The site on this target, a bacterial DUF4145 domain-containing protein, posed a problem of mixed chemistry. Its helices presented nonpolar side chains among acidic and basic ones, so a binder had to cover greasy surface without leaving nearby charges stranded from water or a partner. All structures and outcomes described here were computed, and none was measured in an experiment.

Target sequence: MTNTLSDLRALLPQVNNPETRAFIGEAISCAEADLLRAAVVLSWVGAVNLLYDYVFNNRLADFNREAQRRNAKWKPAAITDDLVRMKEHDFLDVIEAISVIGKNVKQELQNNCLNLRNACGHPNSLKIGANRVAAHLESLLLNVYSQF

The starting design, a 94-residue minibinder: MTSEEREAVRLLKLIIDVFARPLARRFRALLAAGDRRGVRRLLRIYERLARYFFFTERRLVESPYVKRVVFSEERRFRRLIRRLRREARRRASS

Modelled complex:
Amino acid sequence: MTNTLSDLRALLPQVNNPETRAFIGEAISCAEADLLRAAVVLSWVGAVNLLYDYVFNNRLADFNREAQRRNAKWKPAAITDDLVRMKEHDFLDVIEAISVIGKNVKQELQNNCLNLRNACGHPNSLKIGANRVAAHLESLLLNVYSQF
Amino acid sequence: MTSEEREAVRLLKLIIDVFARPLARRFRALLAAGDRRGVRRLLRIYERLARYFFFTERRLVESPYVKRVVFSEERRFRRLIRRLRREARRRASS
Repeated sequence: MTNTLSDLRALLPQVNNPETRAFIGEAISCAEADLLRAAVVLSWVGAVNLLYDYVFNNRLADFNREAQRRNAKWKPAAITDDLVRMKEHDFLDVIEAISVIGKNVKQELQNNCLNLRNACGHPNSLKIGANRVAAHLESLLLNVYSQF
Repeated sequence: MTSEEREAVRLLKLIIDVFARPLARRFRALLAAGDRRGVRRLLRIYERLARYFFFTERRLVESPYVKRVVFSEERRFRRLIRRLRREARRRASS
């Protein structure tokens, strides 16, 4: 099985929301145009926003309880924008702890996708190839965009 | 401005342009279809995506020059959202 960019587009029908589908489709288009850093950053932003929406609409009380258990000074989130206050790594720890995502999905998001996003958000000497970007996009499509 | 700062600004503006393209495309399509709920949903989604993106950029950027550009670009994007909201309301009231 190849991780070519054309294979990624075959996953798009699994993304239910048409606005979200258009957004991640544009990130794939960036990768096709060799705008690899933009593809990584955009795809990450859309994925995390889906997780924020899910948590807010379905699991907010559980999230606030677990967040306060981990940090007694956590001010309970009351609107979706309050979730952004938590660093992404910590956010993923919390939502795994309340079973929104499984442990292996958390590890993939933290160790591979978020780390690549951080490397891509600023100019640096790290060379990033299309294969690594395709793997990043595939992971997000299978584990986040198609699931939330 | 250093060459690193110049490249960071170029990347930032590129990412923002890529943000704006599907927004503009979908806004026109939904407005033409008369889908008022769809327009409101679209603008809410993009406002949230942008707030997360710009919040993250402000946290991660160390250069004061690049940080000022992040603030300026955020204001420009928020003005775009406000303009699109006004256009949608105008058409709904006619």

The binder met the target with its first two helices. At each step, a script made one or two replacements in the parent, meaning the best design up to that point, and the variant was compared with it. Residues belong to the binder unless marked as the target's.

Step 1, L14W in the first helix, was predicted to be severely damaging. L14 had rested against target L35, but tryptophan found no steady contact. The binder shifted, losing contacts with target P123 and V41, which suggested that the bulky ring did not fit where leucine had.

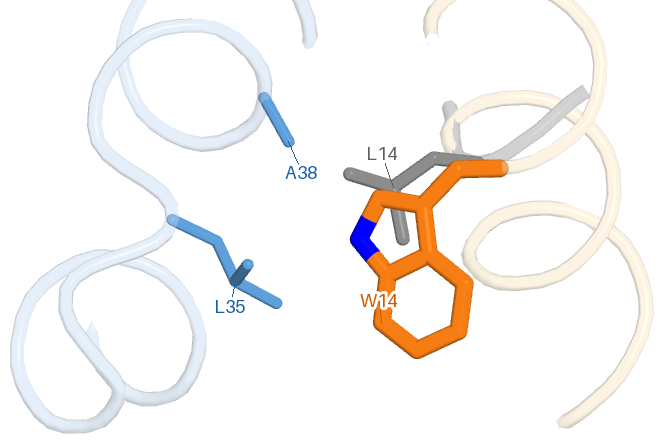
L14W beside target L35 and A38, with the old side chain gray, the new one orange and target residues blue, as in all the close-ups. In every panel, a dashed line is a polar contact in that particular model; a bond that most other predictions lack is treated as absent in the text.

Step 2 combined E4R and R21S in the first helix and came out far behind in the prediction. E4 had only grazed target P123, while R21 had formed a salt bridge with target E26, which serine cannot do. The variant had no reliable placement on the target, and the two effects could not be separated.

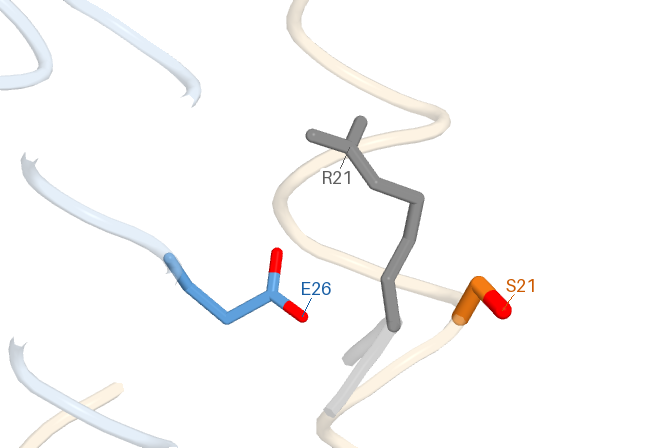
R21S beside target E26.

In step 3, E4K with Y52D was computed to be highly unfavorable, leaving the binding mode uncertain. Y52, on the second helix, had packed against target V45, V48, Y52, V84 and E88 and hydrogen-bonded to target W44 and E88. Aspartate would put a short, charged group in this largely nonpolar spot near an acid, a plausible cost, although the charge reversal at position 4 may have contributed.

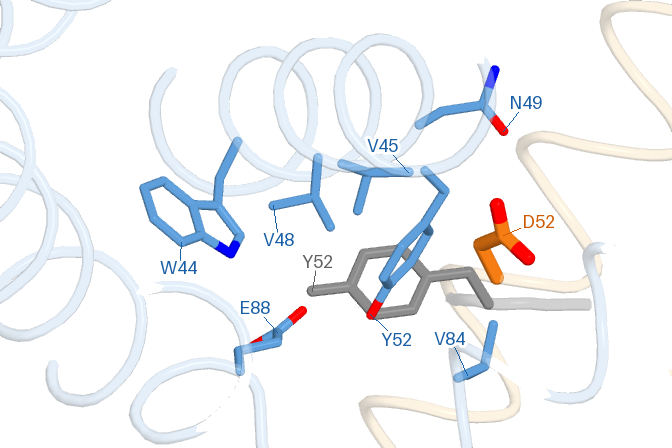
Y52D among target W44, V45, V48, Y52, V84 and E88.

The step 4 variant, A8K with Y52W, was expected to be a much weaker binder. No dependable pose emerged. Lysine may have crowded target P123, which the small A8 had touched, or tryptophan may have been the wrong shape for the tyrosine's niche.

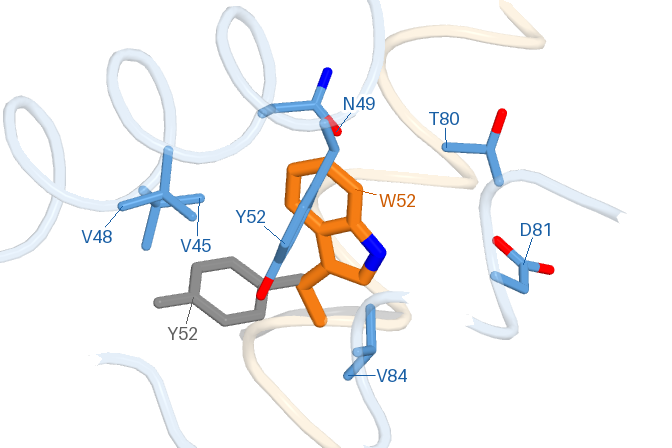
Y52W laid onto the parent's pose, near target V45, V48, Y52 and V84.

Step 5, F53I in the second helix, scored far below the parent. Phenylalanine had spanned target V41 and V45, whereas isoleucine reached only V45. The first helix also lost contacts with target R37, A38 and C30. Since both side chains are nonpolar, the ring's reach and shape seemed to matter.

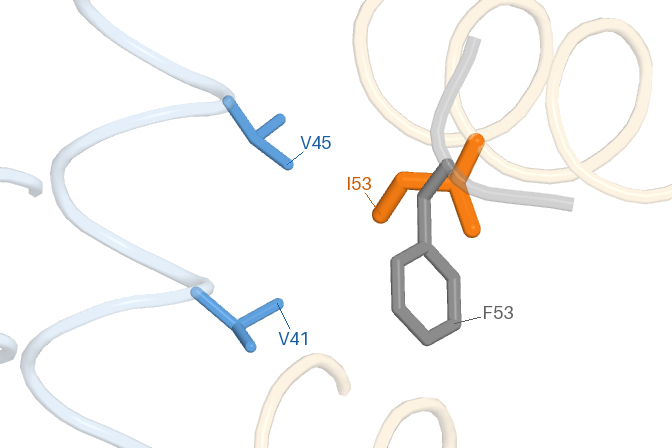
F53I beside target V41 and V45.

L11K, in step 6, was predicted to be very damaging. L11 had packed against target R37, whose side chain offers a hydrocarbon stem as well as a positive tip. Lysine would bring a like charge alongside, perhaps explaining why the complex could no longer be modelled with confidence.

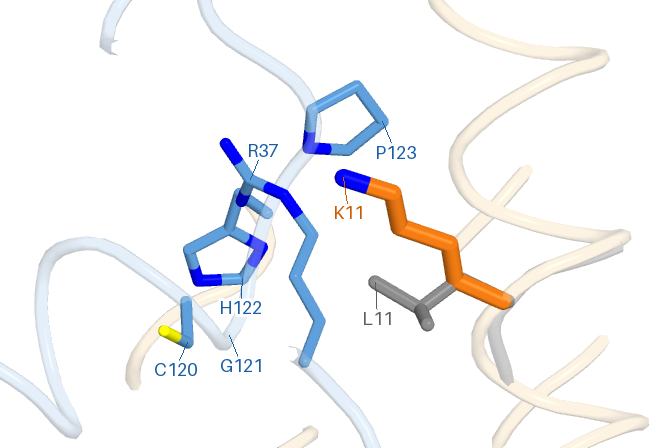
L11K laid onto the parent's pose, near target R37, H122 and P123.

Step 7 paired A8Y with Y46L and came out far behind in the prediction, without a trustworthy pose. Tyrosine added bulk where A8 had met target P123, and leucine removed the second-helix ring that had lain against target F23. Either could have been responsible.

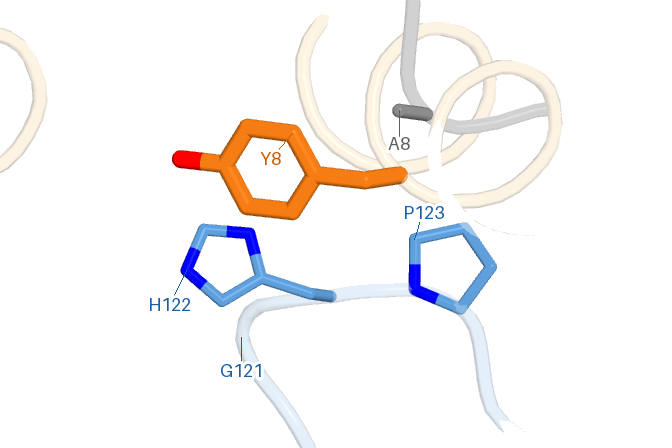
A8Y laid onto the parent's pose, near target G121, H122 and P123.

Step 8 introduced R48K and T56M in the second helix and was computed to be favorable. Lysine kept the arginine's salt bridge to target D53 while giving up contact with target T80. T56 had scarcely reached target E88 and R117, but the longer methionine packed against target V45 and R117. Extra nonpolar coverage was a reasonable explanation, though neither replacement was tested alone. Both were carried forward.

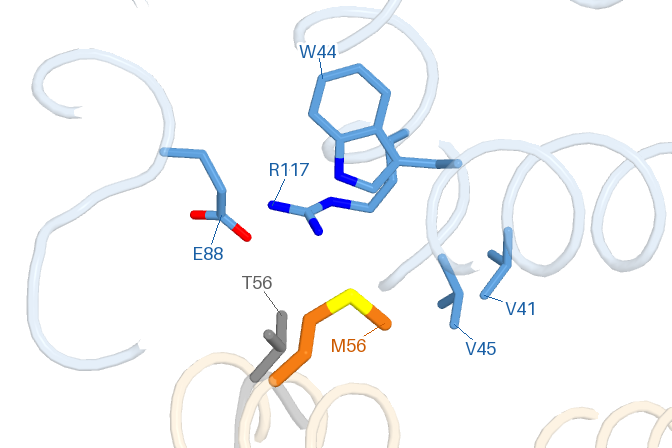
T56M near target V45, E88 and R117.

With Y52F, the step 9 variant was expected to be a much weaker binder than this new parent. Removing the hydroxyl eliminated the hydrogen bonds to target W44 and E88. The ring left its nonpolar niche for target R117, and the displaced binder lost first-helix contacts with target F23 and L42. The hydroxyl apparently helped hold the ring, and with it the binder, in register.

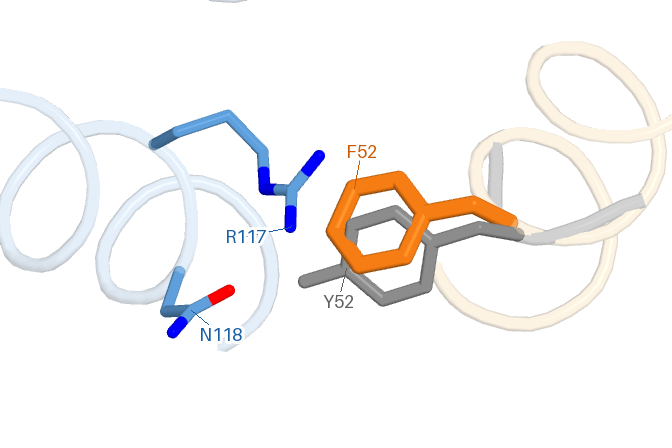
Y52F near target R117 and N118, with the old binder laid onto the new pose.

Step 10, Y46R, was predicted to be advantageous. Arginine still packed against target F23 and added a salt bridge to target E26, so its long stem and charged tip seemed well matched to a ring beside an acid. The gain came even though R25 lost its own bridge to target E26, V18 left target L42, and Y52 lost its hydrogen bond to target W44. This variant became the parent.

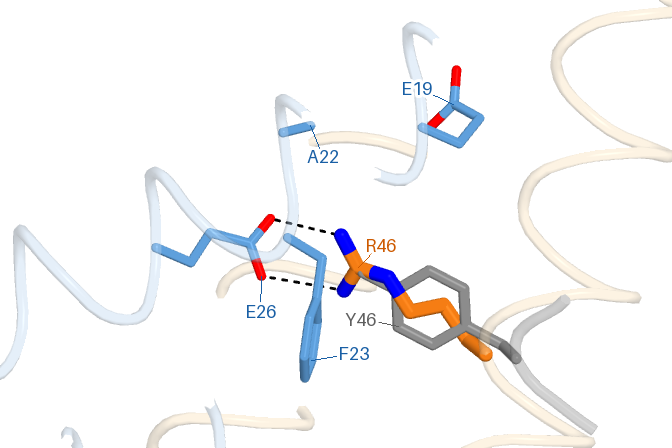
Y46R near target E19, A22, F23 and E26.

In step 11, L11E with Y52I scored far below the parent and could not be placed reliably. Glutamate might have been thought to complement target R37, but it sacrificed the leucine's nonpolar surface. Isoleucine, meanwhile, had neither the tyrosine's ring nor its means of hydrogen-bonding to target E88.

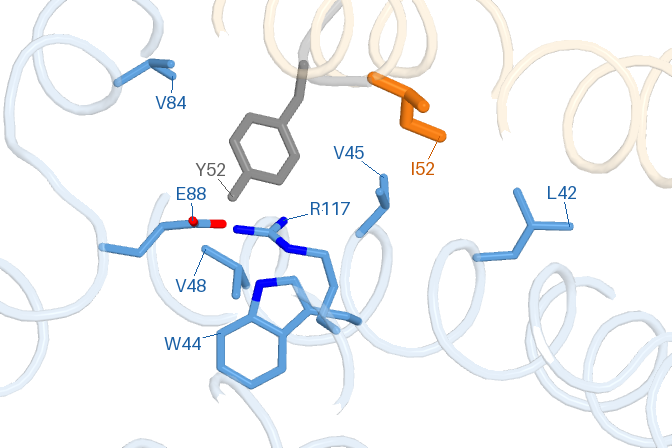
Y52I laid onto the parent's pose, near target V45, V48, V84 and E88.

Step 12, L11E with I45L, was computed to be strongly unfavorable, with no convincing pose. I45, on the second helix, had only brushed target N17 and E19, and leucine was a conservative substitute. Suspicion therefore fell on L11E, in keeping with L11K: charge of either sign seemed a poor exchange for leucine, although glutamate was never tested alone.

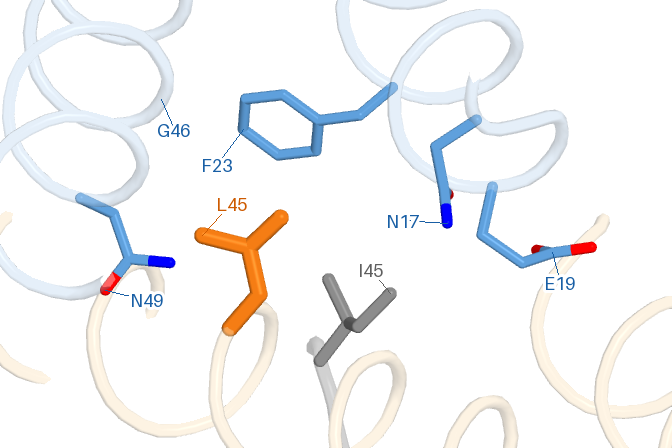
I45L near target N17, E19 and F23.

Step 13 brought together R26E and R46M and came out far behind in the prediction. R26, on the first helix, had bridged to target E19 and touched target A22, while R46 had bridged to target E26. Removing both positive charges and adding a negative one probably spoiled the match to this acidic patch, and the binder's position became uncertain.

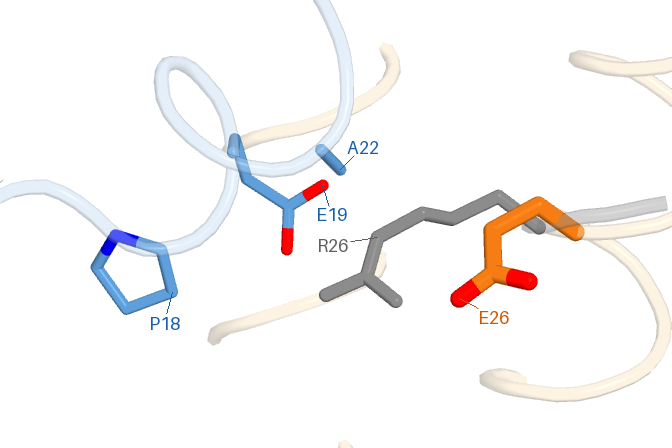
R26E laid onto the parent's pose, near target P18, E19 and A22.

K48H with R59S, in step 14, was predicted to be highly damaging. The parent's K48 had paired with target D53, and R59 had hydrogen-bonded to the backbone of target V84. The variant adopted a different pose, with H48 touching target V45 and hydrogen-bonding to target N49 and E88, and S59 against target P123. The long basic side chains may have helped orient the second helix, and the new contacts did not make up for the change.

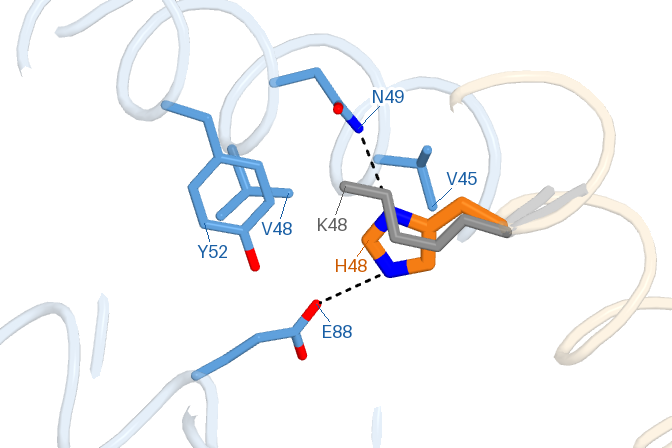
K48H near target V45, N49 and E88, with the old binder laid onto the new pose.

The step 15 variant, Y52L with F71R, was expected to be a far weaker binder and had no credible pose. Leucine could not supply the tyrosine's hydrogen bond to target E88. F71, on the third helix, had made no lasting target contact, but replacing it could have disturbed the binder's own fold.

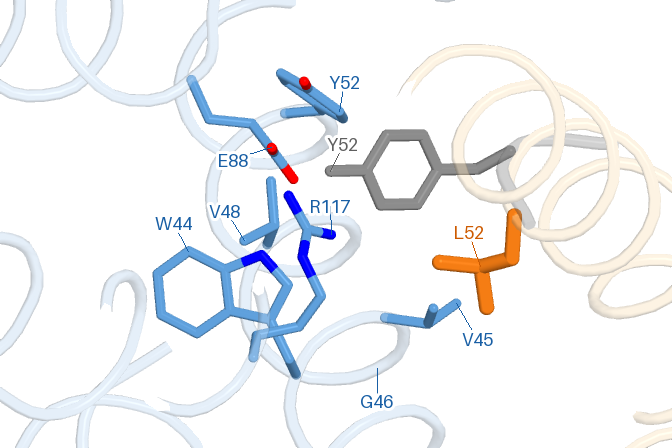
Y52L laid onto the parent's pose, near target W44, V45, V48 and E88.

Step 16, I15W with F19I, scored far below the parent. These first-helix residues had covered nonpolar surface, I15 on target A38, V41 and L42, and F19 on target F23 and L42. Enlarging one and shrinking the other left no well-defined complex, suggesting that greasiness could not substitute for fit.

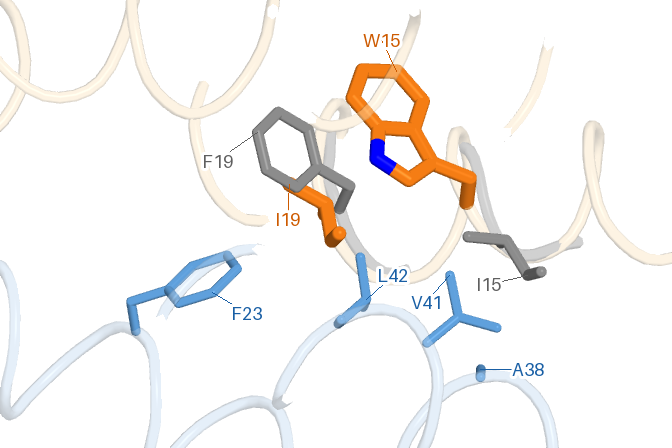
I15W and F19I laid onto the parent's pose, near target F23, A38, V41 and L42.

In step 17, E7A with L14P was computed to be very unfavorable, and the pose was unresolved. E7 had touched target P123, and L14 target L35. Both replacements shortened a contacting side chain, and proline, lacking a backbone NH, may also have distorted the first helix.

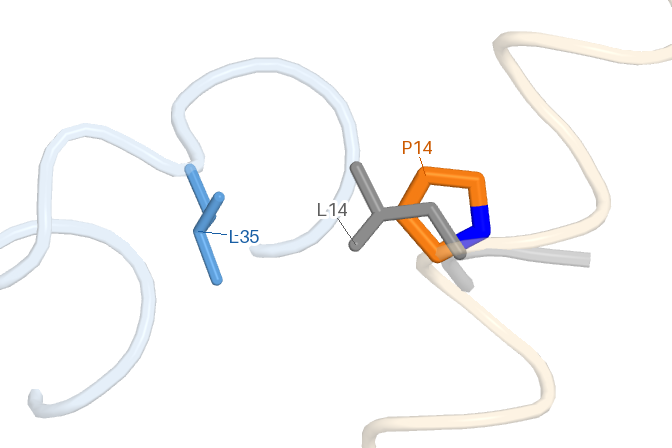
L14P laid onto the parent's pose, beside target L35.

Step 18 combined P22L and L42T and came out ahead in the prediction. P22 had packed against target E26, and leucine extended that contact to target C30, perhaps also regularizing the first helix. On the second helix, threonine turned a packing contact with target E19 into a hydrogen bond, a natural match for a carboxylate. The first helix resettled: L11 gained target P123, I15 gained target R37 but left target L42, V18 moved from target C30 to A38, and L14 left target L35. Neither replacement could take sole credit, and both were kept.

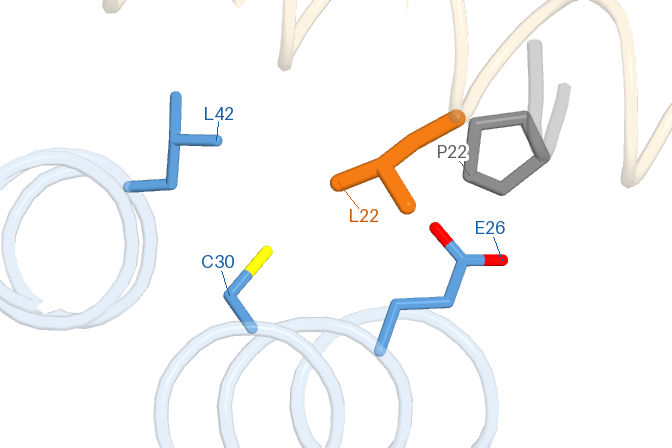
P22L near target E26, C30 and L42.

The best design overall carried P22L, L42T, Y46R, R48K and T56M. It scored far above the starting design, with a confidently predicted interface.

Its sequence: MTSEEREAVRLLKLIIDVFARLLARRFRALLAAGDRRGVRRTLRIREKLARYFFFMERRLVESPYVKRVVFSEERRFRRLIRRLRREARRRASS

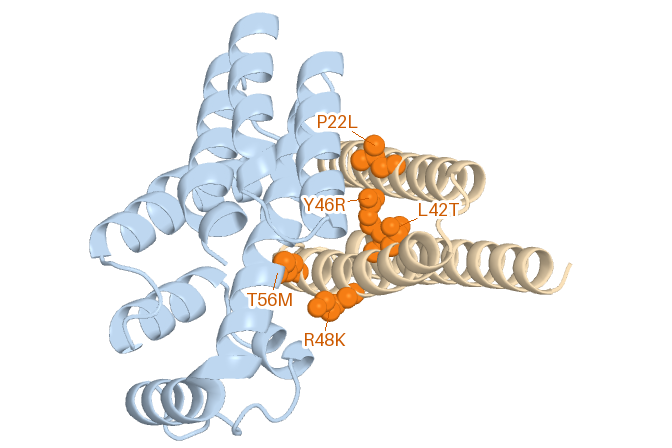
The whole final complex, with the target pale blue, the binder pale orange and side chains that differ from the start shown as orange spheres.

The predictions favored a closely fitted nonpolar center. That meant leucine at binder position 11 against target R37 and P123, I15 and F19 over target A38, V41, F23 and L42, and phenylalanine at 53 across target V41 and V45. At 52 they favored tyrosine, with both ring and hydroxyl, although its hydrogen-bond partner in the final model had become target D81. Leucine at 22 and methionine at 56, the latter finally against target V48, Y52 and E88, extended the packing, though each arrived with a second replacement.

Around that center, the predictions favored partners for the target's acids: R26 and T42 for target E19, R46 for target E26, K48 for target D53, R51 for target D81 and R59 for target E88. The clearest things to avoid were tryptophan at 14, lysine at 11, and loss of the hydroxyl at 52 or the ring at 53. Paired replacements argued more tentatively against bulk at 8, proline at 14, glutamate at 11, reshaping 15 and 19, and stripping positive charge from the rim.